The target was a four helix bundle protein.

Target sequence: MHKFKELEIWKKSRLYCSKIYSETAIFPLEEKFGLTNQLRRASVSIASNIAEGSSRSSNKDFSRFLEIAIGSAYEVETQLLISNDLGFLNEDKVVELTNELNEIIKMISRFRSTLKLNDV

Starting binder: SAREELRELLRRLVRERLRGVRSLDELREGSDRAASAAAREYRRRNGGRFTPEDAVMLMNFYDVALDELIEEFRRR

Folding the sequences together gives this model.
Amino acid sequence: MHKFKELEIWKKSRLYCSKIYSETAIFPLEEKFGLTNQLRRASVSIASNIAEGSSRSSNKDFSRFLEIAIGSAYEVETQLLISNDLGFLNEDKVVELTNELNEIIKMISRFRSTLKLNDV
Amino acid sequence: SAREELRELLRRLVRERLRGVRSLDELREGSDRAASAAAREYRRRNGGRFTPEDAVMLMNFYDVALDELIEEFRRR
Repeated sequence: MHKFKELEIWKKSRLYCSKIYSETAIFPLEEKFGLTNQLRRASVSIASNIAEGSSRSSNKDFSRFLEIAIGSAYEVETQLLISNDLGFLNEDKVVELTNELNEIIKMISRFRSTLKLNDV
Repeated sequence: SAREELRELLRRLVRERLRGVRSLDELREGSDRAASAAAREYRRRNGGRFTPEDAVMLMNFYDVALDELIEEFRRR
């Protein structure tokens, strides 16, 4: 059974990927193998690592994959800011996308806190 | 029955956090502690066990309970 599909962190991360694909569709063609590709790959990695972690048998492994997902989210945030610096995304869009991403990061972190109960 | 008990525990814990909060930001911040507390209580009741499957079930119920309380808060 694929229980990860019930997780809000997965659902929101999946929908977030669609937003990244939509927003990067208007990037200059020269970015096809640059920021367009990097943003899309990093955003997909968020949802992929959540799903991978949910298949693991230990809380430690699950938590490690969620840590990787958070790292991928920070990559997306950095690349959105660079895209704004280069004029590919305006400030309002960057704020919207980073606010939503920040909420996803907080949800993943909260999930991780249930997996990292002390071992004493 | 264990699912029902966990659901009610989560509802109670999240509602206790709502009693003292004055903003949605405060409600969301308190929710991390409520999730951790529910996980600790579940583990205590479950012979010290808390598996990845338990965590998935917990967070599914937690998200529903939190959404319900956010809507109640907005009606205030």

All structures and binding changes described here were predicted by a computational model, not measured.

## Step 1: R43Y+F50M

The binder was given R43Y+F50M, and predicted binding declined. Its Arg43, in helix 3, had rested against target Leu117, while loop residue Phe50 had covered target Thr114 and Leu117 and made a backbone hydrogen bond to Asn59. The variant could not be placed reliably, so disturbed packing around Leu117 is only a possible cause. The starting design remained the template.

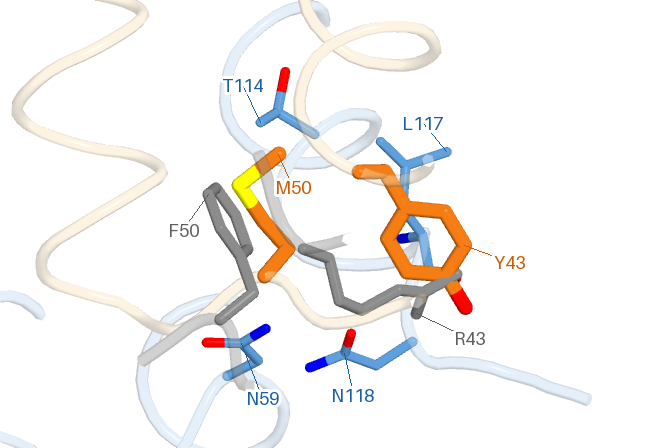
R43Y+F50M beside target Asn59, Thr114, Leu117 and Asn118, with old side chains gray, new ones orange and target residues blue. Dashes in these pictures mark polar contacts in a single prediction; the text follows the consensus of the predictions, so the two can differ.

## Step 2: F50I+V56A

With F50I+V56A, the complex was expected to form less readily. The binder gave up the ring lying on target Thr114 and Leu117, along with the helix 4 valine touching target Leu7. Both changes removed nonpolar surface, but without a dependable structure neither could be blamed alone.

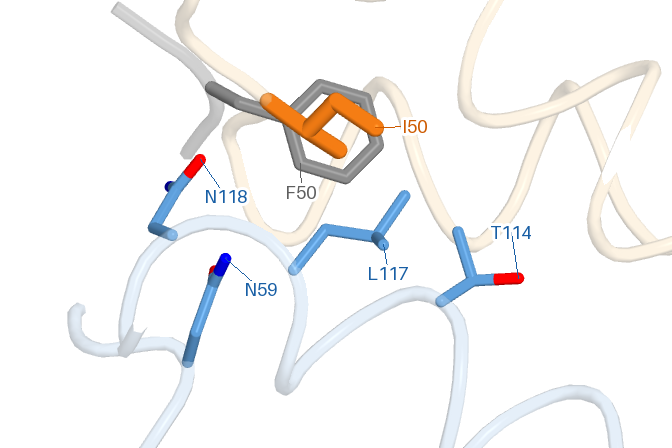
F50I with target Asn59, Thr114, Leu117 and Asn118.

## Step 3: R28K+P52I

For R28K+P52I, computed affinity was sharply down. Binder Arg28, in helix 2, had only grazed target Arg110, whereas Pro52, at the start of helix 4, had nestled against target Ser57, Ser58, Asn59 and Phe62. No trustworthy complex emerged to show what caused the loss.

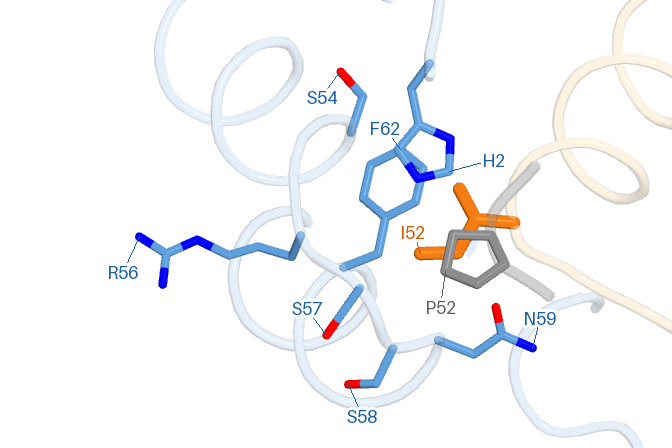
P52I near target Ser57, Ser58, Asn59 and Phe62.

## Step 4: V56A+N60D

It seemed that V56A+N60D left predicted affinity lower. In helix 4, binder Val56 had touched target Leu7, and Asn60 had hydrogen-bonded to target Glu6. An aspartate would put negative charge beside that glutamate, so repulsion is plausible, although the new arrangement was uncertain and the changes were not separated.

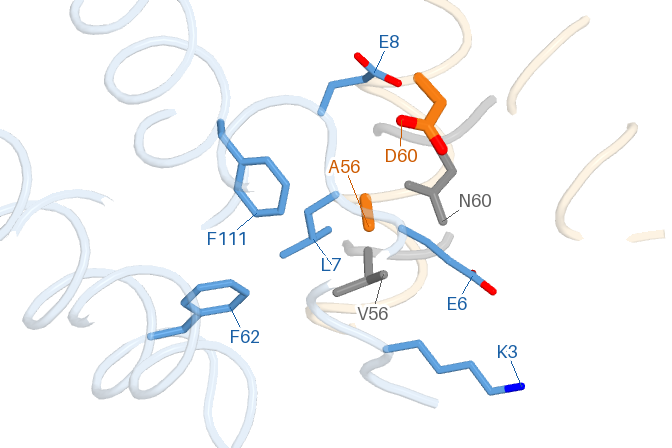
V56A+N60D with target Glu6, Leu7, Glu8 and Phe62.

## Step 5: D32Y+N60Y

The D32Y+N60Y pair appeared to do little to modelled binding. Binder Tyr32 lay against target Arg110 and Ser113, replacing the aspartate's salt bridge to Arg110, and Tyr60 traded a hydrogen bond with target Glu6 for packing. Binder Asp63 gained a hydrogen bond to the backbone of target Glu8, but binder Asp67 brought a like charge near that glutamate. Gains and losses may have cancelled, and the template stayed.

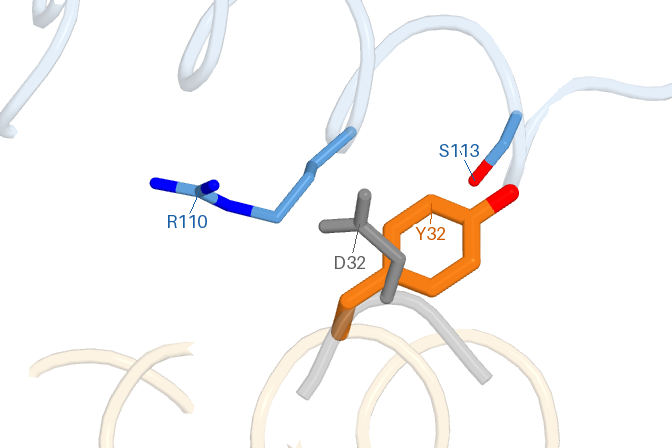
D32Y beside target Arg110 and Ser113.

## Step 6: F50Y+V64I

The binder received F50Y+V64I, and predicted binding improved. Its Tyr50 kept the phenylalanine's contacts and added a hydrogen bond to target Thr114, while Ile64 made no lasting contact. Threonine offers both a methyl and a hydroxyl, so tyrosine plausibly suits it, though that change was not isolated. Despite losing salt bridges from binder Asp32 to target Arg110 and from binder Glu53 to target Lys3, this became the template.

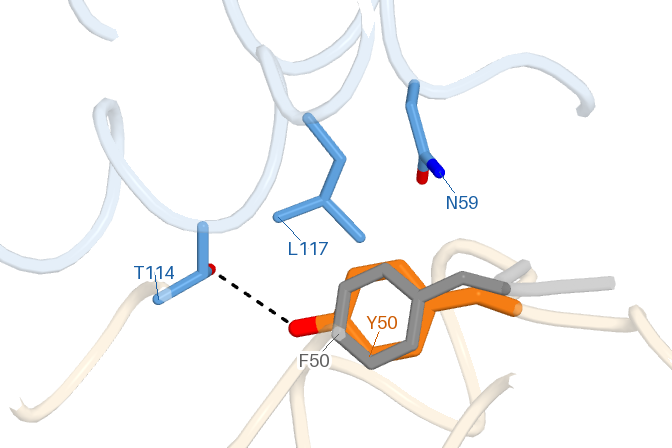
F50Y with target Asn59, Thr114 and Leu117.

## Step 7: V14L+Y50I

After V14L+Y50I, the complex was predicted to form far less readily, and no binding mode was convincing. Binder Val14, in helix 1, had not engaged the target consistently. Isoleucine at 50 removed the ring and hydroxyl that had met target Thr114, but an effect of Leu14 on the binder's own fold could not be excluded.

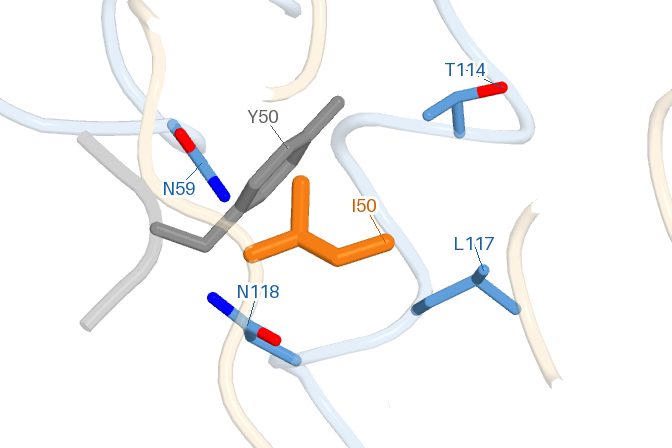
Y50I near target Asn59, Thr114, Leu117 and Asn118.

## Step 8: A35K+E53K

A35K+E53K sent computed affinity steeply down. Binder Ala35, in helix 3, had sat against target Arg110, and Glu53, in helix 4, had brushed target Met1 and His2. Lysines here might be repelled by target Arg110 and Lys3, though the complex was too uncertain to confirm it.

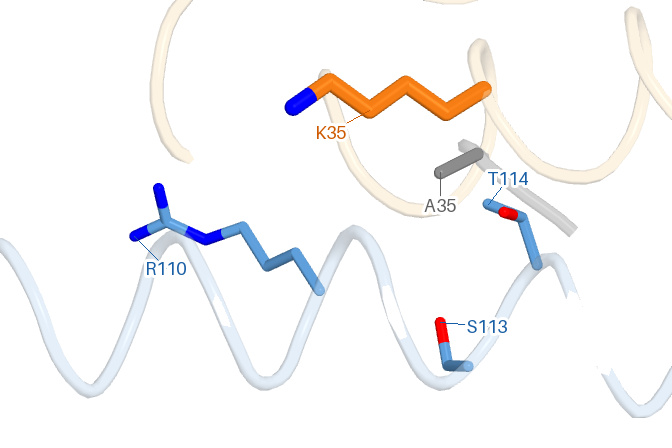
A35K with target Arg110, Ser113 and Thr114.

## Step 9: D63V+L66Y

It appeared that D63V+L66Y left predicted affinity higher. In helix 4, binder Val63 gave up the aspartate's salt bridge to target Arg110, stayed against Glu8 and reached Met107. Where Leu66 had hardly met the target, Tyr66 also leaned on Met107 and hydrogen-bonded to target Glu103. Covering the nonpolar methionine probably helped.

Binder Asn60 also engaged target Leu7 and the Glu6 backbone, while binder Ala35 and Ala55 lost their packing on target Arg110 and Phe111, respectively. Both changes were carried forward.

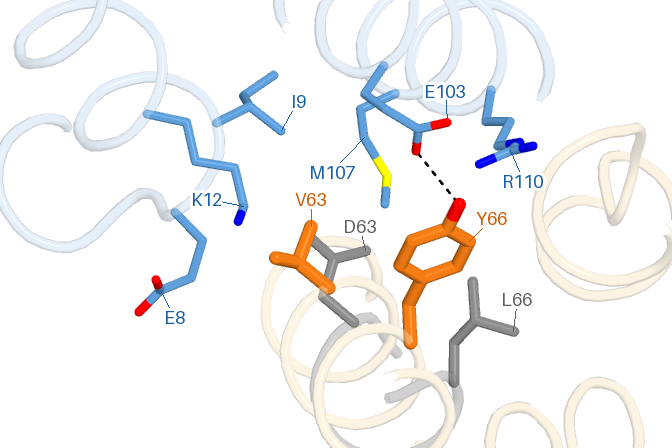
D63V+L66Y among target Glu8, Glu103, Met107 and Arg110.

## Step 10: Y50I+P52I

The Y50I+P52I pair seemed to make little difference to predicted binding. Binder Ile50 lost the hydrogen bond to target Thr114 but still touched Thr114 and Leu117, and gained a backbone hydrogen bond to Asn118. Binder Ile52 met the same target residues as the proline. Isoleucines were thus tolerated together here, but the template was kept.

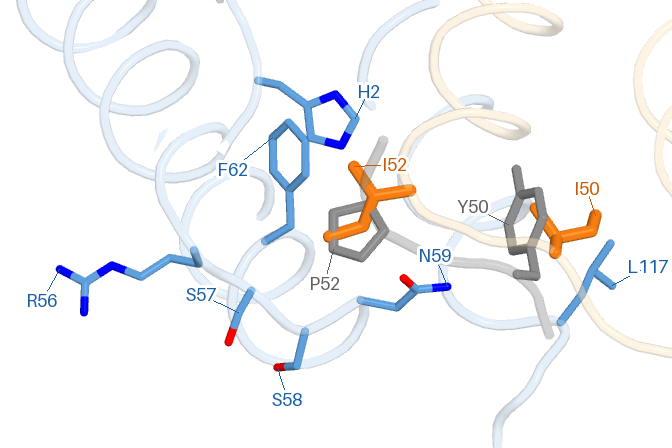
Y50I+P52I with target Ser57, Asn59, Phe62 and Leu117.

## Step 11: S36D+P52I

S36D+P52I was introduced, and the outcome was a large decline in predicted binding. Binder Ser36, in helix 3, had hydrogen-bonded to target Ser113, and Pro52 had fitted against the target loop at Ser57 and Ser58. The variant had no reliable placement, and since Ile52 had just been tolerated with another partner, the contacts did not explain the drop.

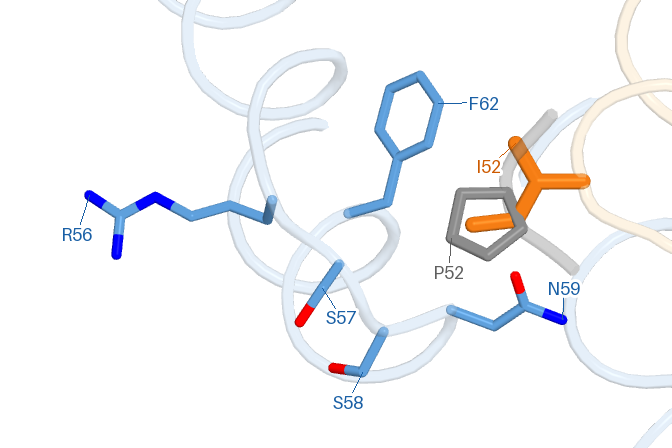
P52I beside target Arg56, Ser57, Ser58, Asn59 and Phe62.

## Step 12: R28Y+R43L

With R28Y+R43L, the complex was expected to form much less readily. Binder Tyr28 exchanged a backbone hydrogen bond to target Arg110 for a hydrogen bond to Glu103 and packing on Glu103 and Lys106. Binder Leu43 lost the arginine's hold on target Leu117 and its hydrogen bond to Asn118, and Tyr50 slipped off Leu117 too. Loosening around the target's C-terminal end may have outweighed the new contacts.

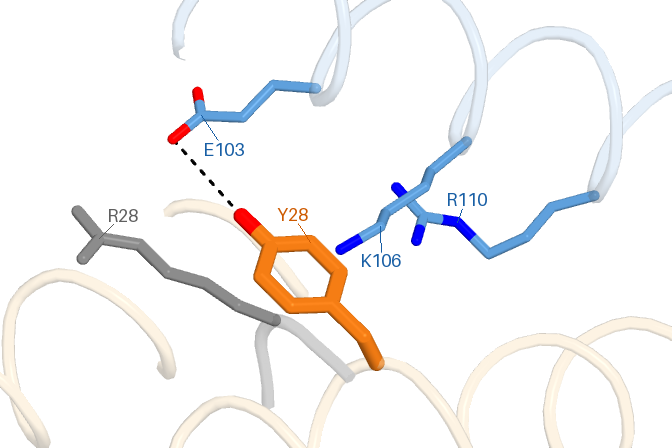
R28Y with target Glu103, Lys106 and Arg110.

## Step 13: E29D+V56A

For E29D+V56A, computed affinity was up, giving a new template. Binder residue 29, in helix 2, only skimmed target Arg110 before and after. Ala56 gave up the valine's packing on target Phe62 and merely grazed Leu7 and Phe111, while binder Ala39 left target Leu117. These contacts did not account for the gain. V56A had featured in earlier declines, so its company or the template apparently mattered.

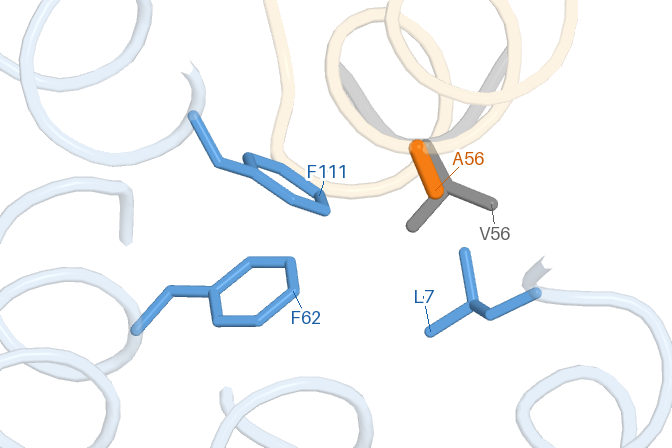
V56A near target Leu7, Phe62 and Phe111.

## Step 14: A56S+Y62N

A56S+Y62N appeared to leave modelled affinity far lower. Binder Ser56 stayed as marginal as the alanine, though it put a hydroxyl near nonpolar target residues. Binder Tyr62, in helix 4, had lain across target Met107 and Arg110 and hydrogen-bonded to the arginine, which the shorter Asn62 scarcely reached. Losing that ring is the likelier cause, and new contacts from binder Ser31 to Arg110 did not compensate.

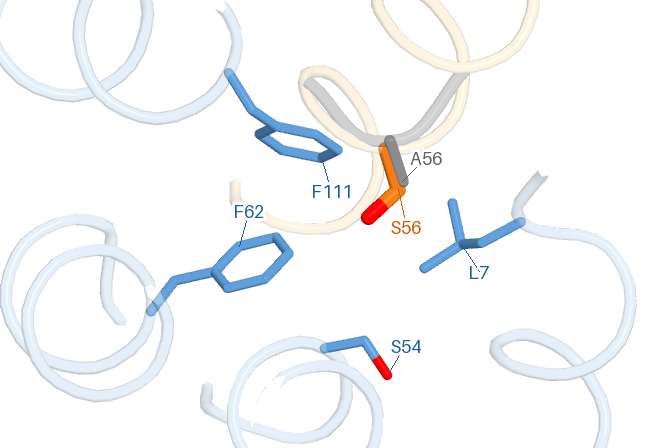
A56S with target Leu7, Ser54, Phe62 and Phe111.

## Step 15: P52Y+A55I

The P52Y+A55I pair seemed to hurt predicted binding badly. Binder Pro52 had sat against target Ser57 through Asn59 and Phe62, and Ala55 against target Leu115. Enlarging both may have crowded the start of helix 4 off the target, although there was no credible structure in which to check.

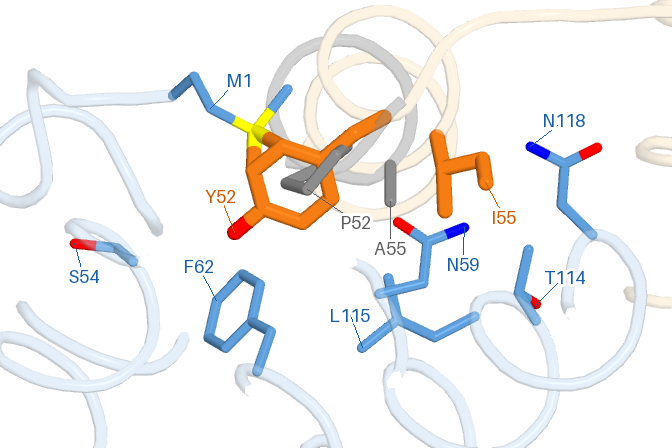
P52Y+A55I among target Asn59, Phe62, Thr114 and Leu115.

## Step 16: R28K+S36D

The binder took on R28K+S36D, and predicted binding improved. Its Lys28 kept a backbone hydrogen bond to target Lys106 but lost the arginine's salt bridge to Glu103. Binder Ser36 had by now drifted almost out of contact, whereas Asp36 hydrogen-bonded to target Ser113 and touched Leu117, which suggests the gain arose there. Each change had earlier accompanied P52I in a large decline, yet together they entered the template.

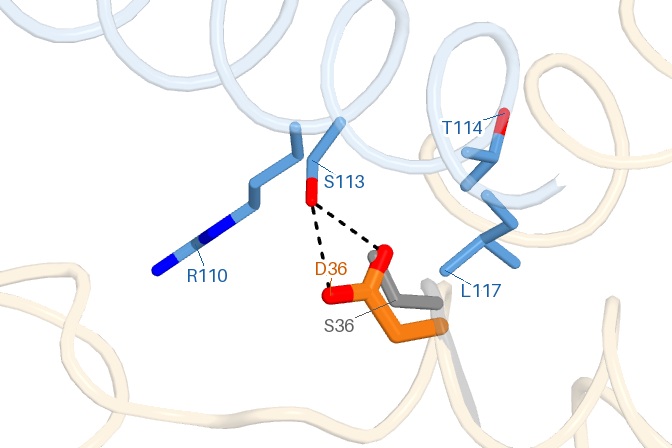
S36D with target Arg110, Ser113, Thr114 and Leu117.

## Step 17: R43V+Y50I

Given R43V+Y50I, the complex was predicted to form less readily. Binder Val43 reached target Leu117, where the arginine had only brushed Asn118, but Ile50 kept just the backbone hydrogen bond to target Asn59 and let go of Thr114. Among other shifts, binder Asp36 lost its bond to target Ser113. A weaker grip on these neighboring hydroxyl side chains could explain the decline.

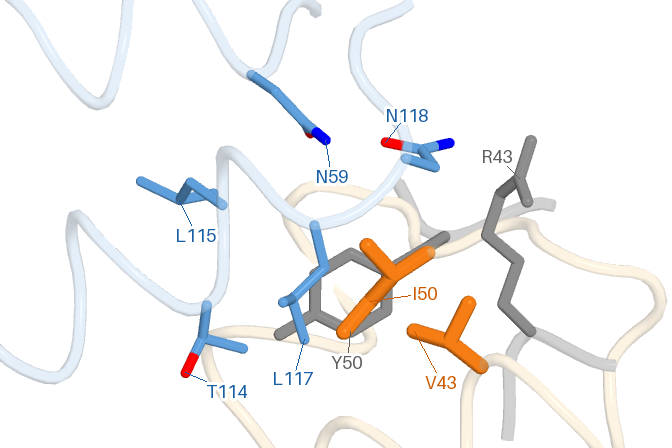
R43V+Y50I near target Asn59, Thr114, Leu117 and Asn118.

## Step 18: L27A+E53F

With L27A+E53F, computed affinity was far down, and the binder found no dependable position. Its Leu27 had made backbone hydrogen bonds to target Lys106 and Arg110, and its Glu53 a salt bridge to target Lys3. Phenylalanine cannot pair with that charge as glutamate does, and alanine might support the local backbone less well. Either could have contributed.

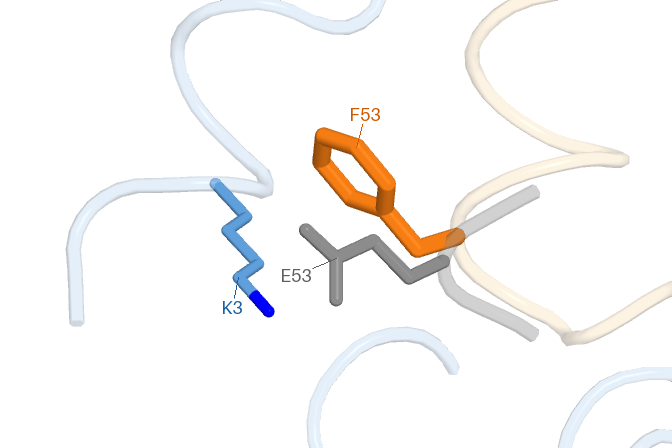
E53F beside target Lys3.

## The resulting design

The best design was the template from step 16, carrying R28K+E29D+S36D+F50Y+V56A+D63V+V64I+L66Y. It was predicted to bind far better than the start, with a confidently modelled interface.

Final binder: SAREELRELLRRLVRERLRGVRSLDELKDGSDRAADAAAREYRRRNGGRYTPEDAAMLMNFYVIAYDELIEEFRRR

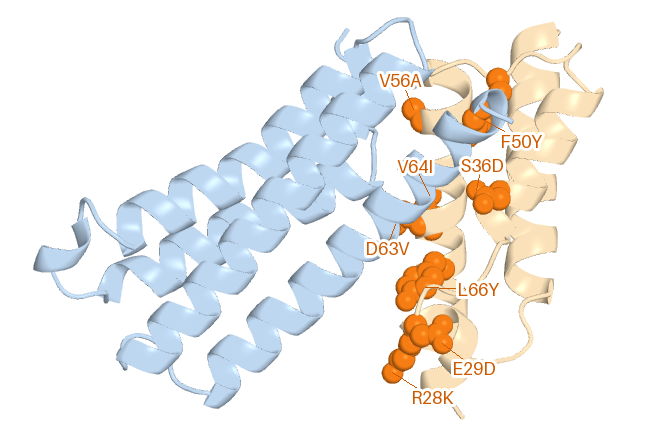
The final complex, with the target pale blue, the binder pale orange and side chains that differ from the start as orange spheres.

## What the target wants

The predictions favored a binder whose helix 4 covers the target's nonpolar patch: Ala55 on target Phe111 and Leu115, Met59 on Phe111, and Tyr62, Val63 and Tyr66 around Met107. Tyrosine appeared to suit places where packing and hydrogen bonding could be combined, with binder positions 50, 62 and 66 meeting target Thr114, Arg110 and Glu103, respectively. Compact side chains were favored at binder 55 and 56, with proline at 52 against the target loop.

Around that center, the favored design matched charges, pairing binder Asp32, Glu53 and Asp67 with target Arg110, Lys3 and Lys12. Short polar side chains supplied hydrogen bonds, from binder Asp36 to target Ser113 and from binder Asn60 to the backbone of target Glu6 and Glu8.

The predictions disfavored binders with lysines at 35 and 53, added bulk at both 52 and 55, or a small polar residue at 62, and usually those without a ring at 50. Variants replacing Arg43 or placing an acid at 60 also fared worse. Because every change came with a partner, and several fared differently in other combinations, these preferences remain inferences that depend on the surrounding design.